# A nanobody on a phage lipoprotein's helices

How does a protein grip a surface that mixes greasy side chains with polar ones? Burying hydrocarbon is favorable, but a polar group stripped of water needs a new partner. Our target, a membrane lipoprotein from an unclassified Caudoviricetes virus, poses this problem on a largely helical site.

The target sequence, possibly just one domain: MMNKLLILIAALSTPAMAEPVSCDAIGQVAESIMMARQAEQPISKVMALVDGHGMSAVKPLVIEAYKRSSYSTESYQKKAIAEFRNDIELICYEGK

The starting nanobody: EVQLVESGGGLVQAGGSLRLSCVASGITFSSYFMAWYRQPPGNERDWVATILATLTGYADSVKGRFTVSRDNAKNTLYLQMNSLEPEDTATYYCWDIPNNIWGQGTLVTVSS

In silico complex, binder last:
């Protein structure tokens, strides 16, 4: 997890991006992906959506999100989403 | 209940521009993961563009001509379409991925 996420954070933080990417913005990406995971969207659909130009660096984050369990209750889903977002933001802050 | 309503379609000549809107109603946008798809007449839906938080991505056929954006205060997703070609003729749909909600579509016709 660490090496793949460090690569993602570095790619999103490079000057080649249209705007600087904050750890909050990376957290929003992680949150949105885990919401799709908790909604049980097939990973193949999510991968196709981020396979276009400008987003392929997101794929490792999709993989990490889909390694986690999905839940049937809303409270557990919200917990899983918040935990994943916090884990990614922590790695982002560690790399700064 | 979240509903998505597309608008802004119409007839335009090749080389022209249109801006599509997708308005969410029922609740505020709870997800920053949305997409535009299009369905040409007699064909399957094709991916056009994705917005994921502040990130955007585009199909090869529209990159450089189309821009996806959002206005959270208005609960609206936009697709700015420039340099339109007859091959862009399709019904355009917005999709809220986490909620798995599609709009009913707006028809864009590009004449040569």
């Amino acid at each position: 997890m660490m090496n793949k996420l460090l690569i993602l954070i570095a790619a999103l933080s490079t000057p080649a991006m249209a705007e600087p990417v904050s750890c909050d913005a990376i957290g929003q990406v992680a949150e949105s992906i885990m919401m799709a995971r908790q909604a049980e969207q097939p990973i193949s659909k999510v991968m196709a959506l981020v396979d276009g130009h400008g987003m392929s660096a997101v794929k490792p984050l999709v993989i990490e999100a889909y390694k986690r369990s999905s839940y049937s209750t809303e409270s557990y889903q919200k917990k899983a989403i918040a935990e994943f977002r916090n884990d990614i933001e922590l790695i982002c802050y560690e790399g700064k | 209940e979240v509903q998505l309503v597309e608008s802004g379609g119409g007839l335009v000549q090749a080389g022209g521009s249109l801006r599509l809107s997708c308005v969410a109603s029922g609740i505020t946008f709870s997800s920053y993961f949305m997409a535009w798809y299009r369905q040409p007449p007699g064909n399957e839906r094709d991916w056009v563009a994705t917005i994921l938080a502040t990130l955007t991505g585009y199909a090869d056929s529209v990159k450089g001509r189309f821009t996806v954006s959002r206005d959270n205060a208005k609960n609206t997703l936009y697709l700015q379409m420039n340099s339109l070609e007859p091959e862009d003729t399709a019904t355009y749909y917005c999709w809220d991925i986490p909620n798995n909600i599609w709009g009913q579509g707006t028809l864009v016709t590009v004449s040569s």

Numbering runs sequentially along each chain, not by an antibody scheme. Every structure here, and every gain, loss or tie, is a computational estimate rather than a measurement. Each candidate makes replacements in the current lead, initially this nanobody, and is compared with it.

## CDR1 and CDR2 along the helices

We begin with Tyr32Thr, which is predicted to bind about as well as the start. In CDR1, tyrosine only grazes the target's Ser32, while threonine hydrogen-bonds to it. The bond may merely replace one with water, and the lead stands.

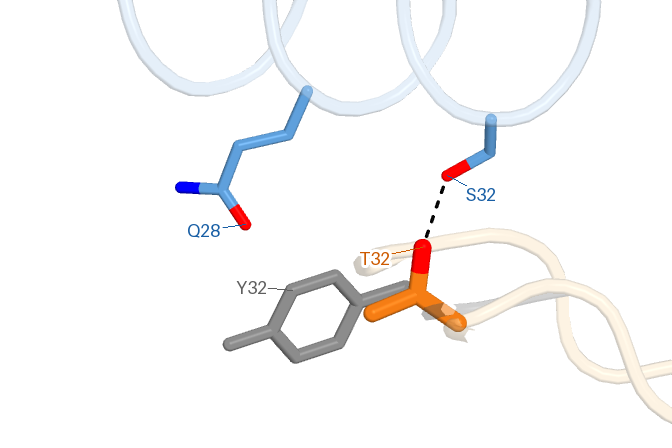
Tyr32Thr beside target Gln28 and Ser32, with the old side chain gray, the new one orange and the target blue. In every panel, a dashed line is a polar contact in that particular model; the text goes by what most predictions agree on, which may be fewer bonds.

Ser31Thr/Leu55Tyr is predicted to bind worse. Position 31 loses a faint touch on target Met35. In CDR2, Leu55 lies against the target's Leu12, Val29 and Met55; tyrosine adds a backbone hydrogen bond to Leu12 but gives up Val29. Other contacts loosen too, so the ring may fit this greasy patch poorly.

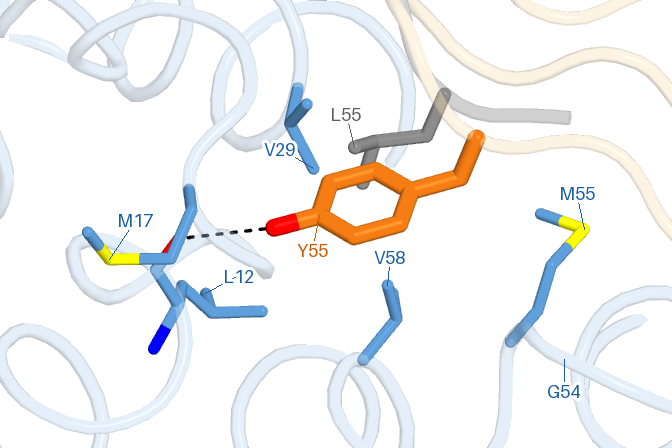
Leu55Tyr among target Leu12, Val29 and Met55.

With Thr50Ser/Leu52Phe/Thr56Val, the model predicts much worse binding. Thr50 had hydrogen-bonded to the target's Leu49 backbone, and Leu52 had nestled among target Val29, Ile33 and Met55. Now the nanobody docks differently, with Ser50 at target Ala57 and Phe52 against target Leu61, Ile88 and Ile91. Perhaps phenylalanine is too bulky for the original niche.

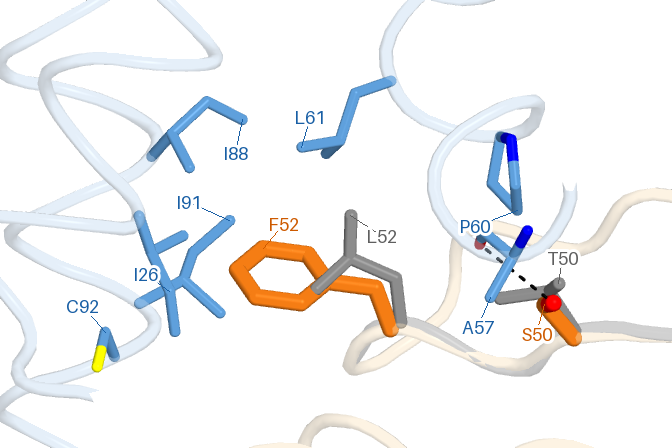
Leu52Phe and Thr50Ser near target Ala57, Leu61 and Ile88, with the old binder laid onto the new pose.

Ser30Ala/Ser31Ala/Thr56Val is also predicted to bind far worse, and no reliable pose emerges. The serines only brush target Met35, and Thr56 skims the target's His53 to Met55 loop. Such light contacts do not explain the loss.

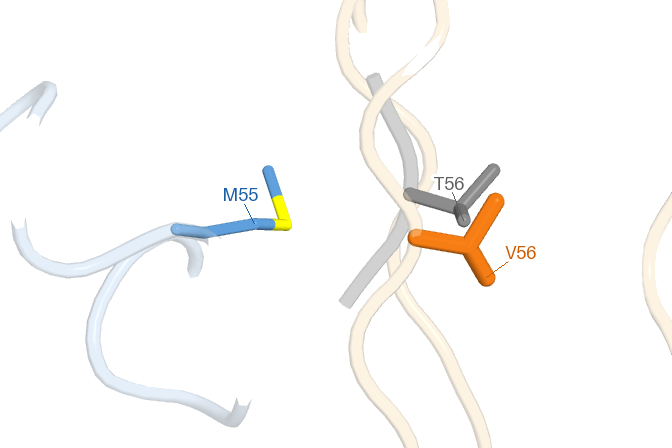
Thr56Val beside target Met55.

Next comes Thr50Asn/Ala53Leu, predicted to bind worse. Asparagine keeps the backbone bond to target Leu49, and leucine reaches target Leu12 and Ala25 while leaving Gln28. But the binder's Phe33 loses target Ser32, Ala36 and Val46. Added bulk in CDR2 may lever CDR1 out of place.

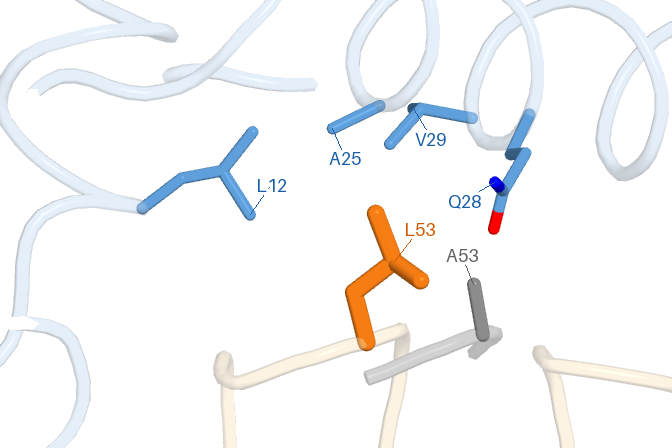
Ala53Leu among target Leu12, Ala25, Gln28 and Val29.

For Phe33Ser/Leu52Ile, predicted binding is far worse, without a convincing pose. Phe33 normally spans the target's Ser32, Ala36, Val46 and Leu49, which serine is too small to cover. Isoleucine also reshapes the contact at 52, so either replacement could be responsible.

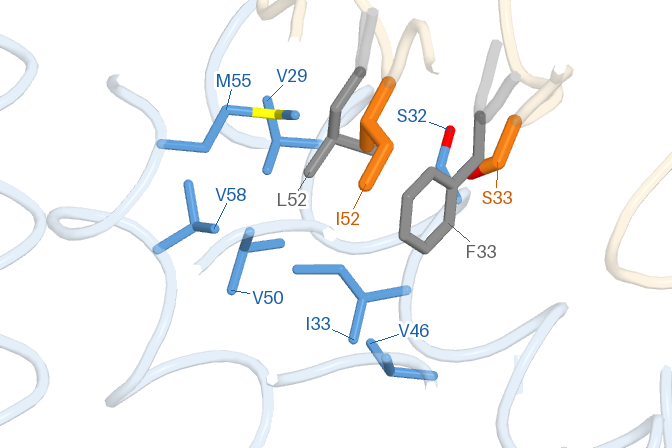
Leu52Ile and Phe33Ser near target Val29, Ser32, Ile33 and Val46.

## CDR3 and the edges of the site

Thr54Asp/Thr56Val/Asn100Ser leaves predicted binding essentially unchanged, and the lead stays. Asp54 loses a glancing contact with target Ala25, Val56 skims the same loop as threonine, and Ser100 in CDR3 gains a hydrogen bond to target Gln41. Valine at 56 is thus tolerable here, and probably not the sole cause of the earlier losses.

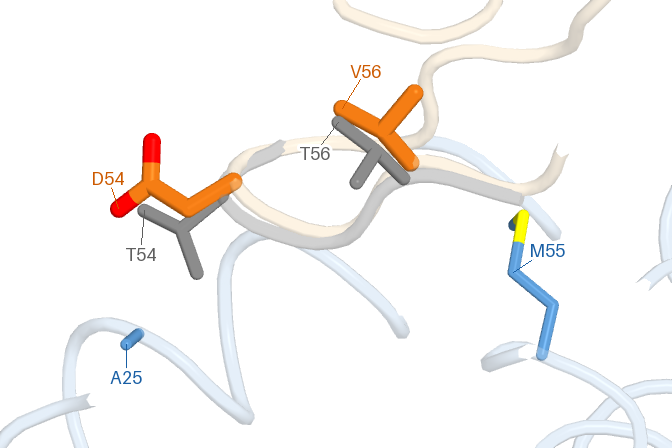
Thr56Val and Thr54Asp near target Met55 and Ala25.

Ala35Pro/Tyr58Ile/Ile97Lys is predicted to bind much worse, and the model cannot place it confidently. Ala35 and Tyr58 had only light contacts, whereas Ile97 rested on target Gln41 and Leu49. Lysine would bring a positive charge near target Lys45, and proline could distort the binder's strand; both are plausible costs.

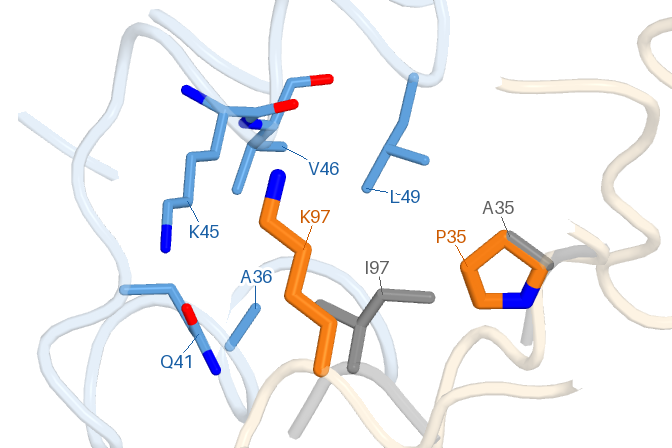
Ile97Lys and Ala35Pro on the earlier pose, near target Gln41, Lys45 and Leu49.

Tyr32Asn/Ile97Val is predicted to bind better and becomes the current lead. Asn32 lightly touches target Gln28 and Ser32. Valine keeps the backbone hydrogen bond to target Gln41 and the packing against Leu49, shedding only the packing against Gln41. Smaller side chains may settle more easily, but the contacts offer no clear explanation.

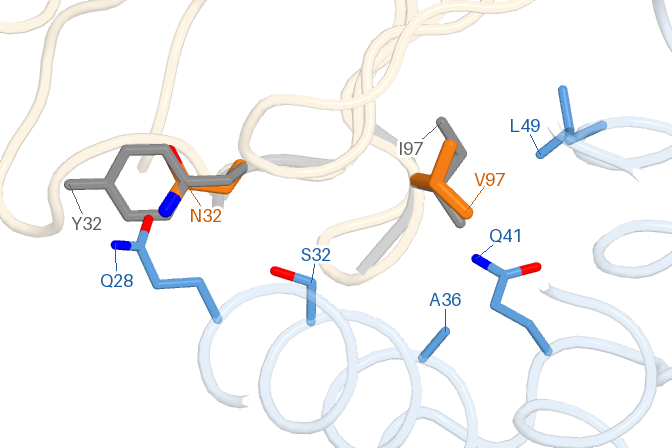
Ile97Val and Tyr32Asn near target Gln41, Leu49, Gln28 and Ser32.

Ala35Gly/Leu52Asp, we find, is predicted to bind far worse, with no dependable pose. Aspartate would put a charge among the target's Val29, Ile33 and Met55, which cannot compensate it for lost water. Glycine, replacing a slight touch on target Leu49, may also loosen the fold.

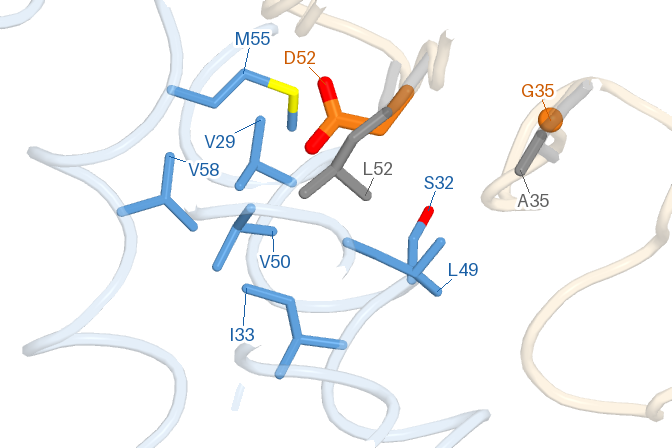
Leu52Asp and Ala35Gly on the earlier pose, near target Val29, Ile33, Leu49 and Met55.

Trp95Tyr is predicted to bind better, so we carry it forward. Tryptophan lay against target Leu49; tyrosine instead hydrogen-bonds to target Lys45, while the binder's framework Trp47 picks up Leu49. This lone replacement earns the credit, probably by adding a polar partner while the leucine stays covered.

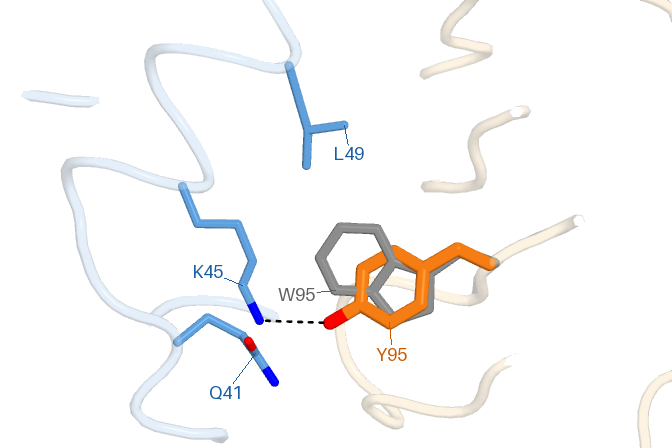
Trp95Tyr near target Gln41, Lys45 and Leu49.

## CDR2's flank and its neighbors

Thr56Phe makes no real difference to predicted binding and is not kept. Like threonine, the ring only skims the target's His53, Gly54 and Met55. Extra hydrocarbon apparently earns little when it is not buried.

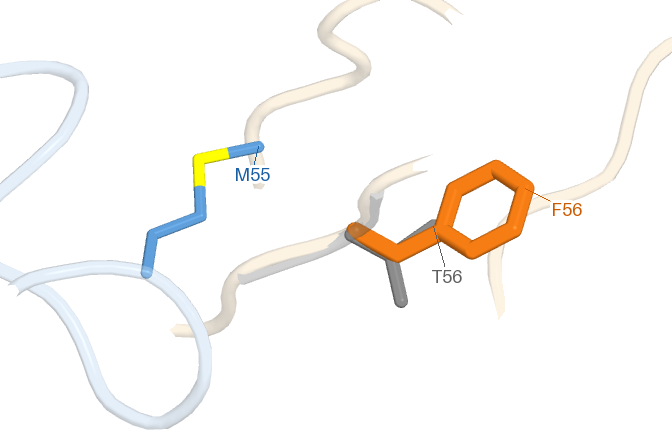
Thr56Phe beside target Met55.

The pair Gly57Tyr/Tyr95Lys is predicted to bind far worse. Where glycine hardly met the target, Tyr57 reaches target Pro60 and Ile63 and hydrogen-bonds to Glu64. But the pose shifts: Lys95 holds no steady contact, the bond to target Lys45 disappears, and the binder's Phe33 and Tyr37 lose packing. New peripheral contacts seem a poor trade for central ones.

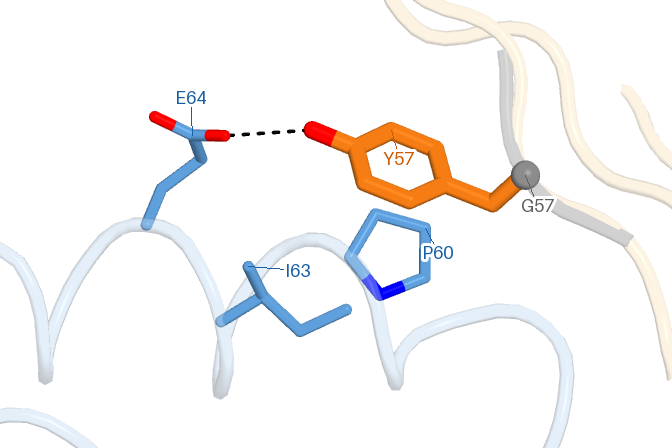
Gly57Tyr near target Pro60, Ile63 and Glu64, with the old binder laid onto the new pose.

Phe29Ser/Asn32Leu/Tyr58Asn is predicted to bind better and takes the lead. Position 29 has no steady target contact before or after. Leu32 now rests against target Gln28, while Asn58 gives up the backbone hydrogen bond that Tyr58 made with target His53 in the previous lead. Leucine's packing is a plausible gain, though we cannot separate the three effects.

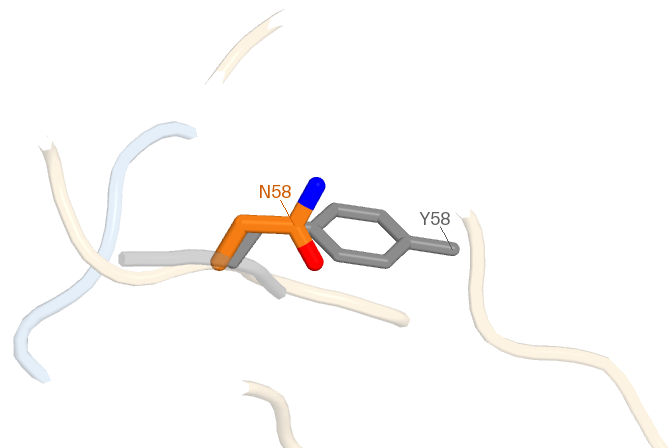
Tyr58Asn, with no target residue close enough to draw.

## Around target Val29, Ala36 and Leu49

With Ala53Arg/Val97Thr, the design is predicted to bind much worse, and its pose is uncertain. Ala53 sits against target Gln28 and Val29, where arginine probably lacks room. Threonine matches valine's shape but would place a hydroxyl by the greasy target Leu49.

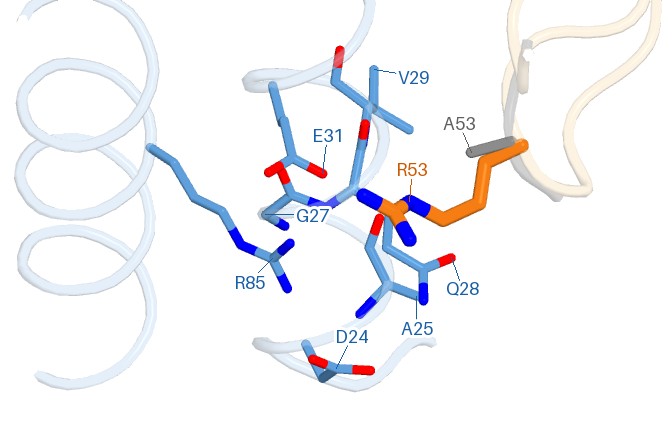
Ala53Arg on the earlier pose, near target Ala25, Gln28 and Val29.

Leu32Asn/Tyr95Trp/Pro98Gly is predicted to bind far worse. Asn32 loses the packing against target Gln28. Trp95 touches target Gln41, Lys45 and Leu49 but lacks tyrosine's hydrogen bond. Pro98 had pressed against target Met35 and Ala36, which glycine merely brushes, and glycine may also make CDR3 floppier. New contacts with target Gln41 do not compensate.

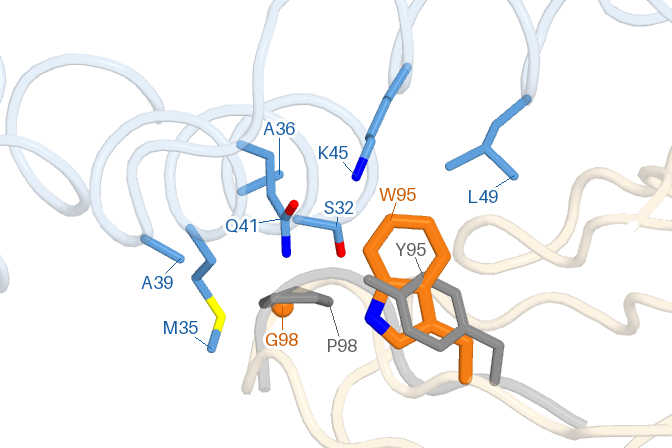
Pro98Gly and Tyr95Trp near target Met35, Ala36, Lys45 and Leu49.

Phe33Ser/Thr50Val/Asn100Ser is likewise predicted to bind much worse, with no trustworthy pose. Phe33's broad contact goes again, and valine lacks a hydroxyl to offer the target's Leu49 backbone. Ser100 was tolerated earlier, so suspicion falls on the other two.

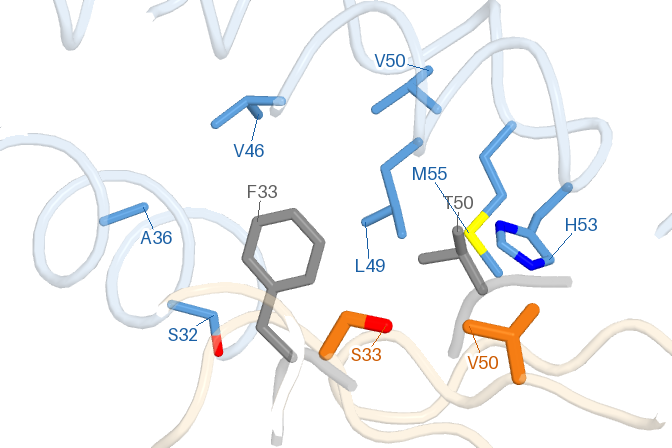
Phe33Ser and Thr50Val near target Ser32, Ala36, Val46 and Leu49.

## What this target wants

The best design carries Phe29Ser/Tyr32Leu/Tyr58Asn/Trp95Tyr/Ile97Val. It is predicted to bind far better than the start, with a confidently modelled interface.

Its sequence: EVQLVESGGGLVQAGGSLRLSCVASGITSSSLFMAWYRQPPGNERDWVATILATLTGNADSVKGRFTVSRDNAKNTLYLQMNSLEPEDTATYYCYDVPNNIWGQGTLVTVSS

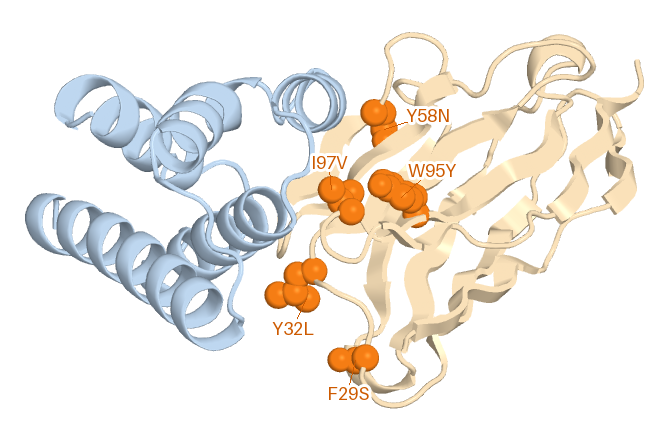
The final complex, with the target pale blue, the binder pale orange and side chains that differ from the start as orange spheres.

The predictions favor a closely fitted hydrophobic center. The binder's Phe33 bridges two target helices, its Leu52 and Leu55 cover the patch around target Val29, and its small Ala53 fits alongside. Binder Tyr37, Trp47 and Val97 surround target Leu49, while Pro98 and Leu32 rest on target Met35 and Gln28 respectively.

They also favor a few well-placed hydrogen bonds: binder Thr50 to the target's Leu49 backbone, the binder's Val97 backbone to target Gln41, and binder Tyr95 to target Lys45. Only Tyr95's benefit is isolated; most other preferences are inferred from combined replacements.

Binder position 56 appears permissive. The predictions argue against shrinking Phe33 or Pro98, enlarging positions 52, 53, 55 or 57, placing charges at 52, 53, 95 or 97, and adding edge contacts that pull the center out of register.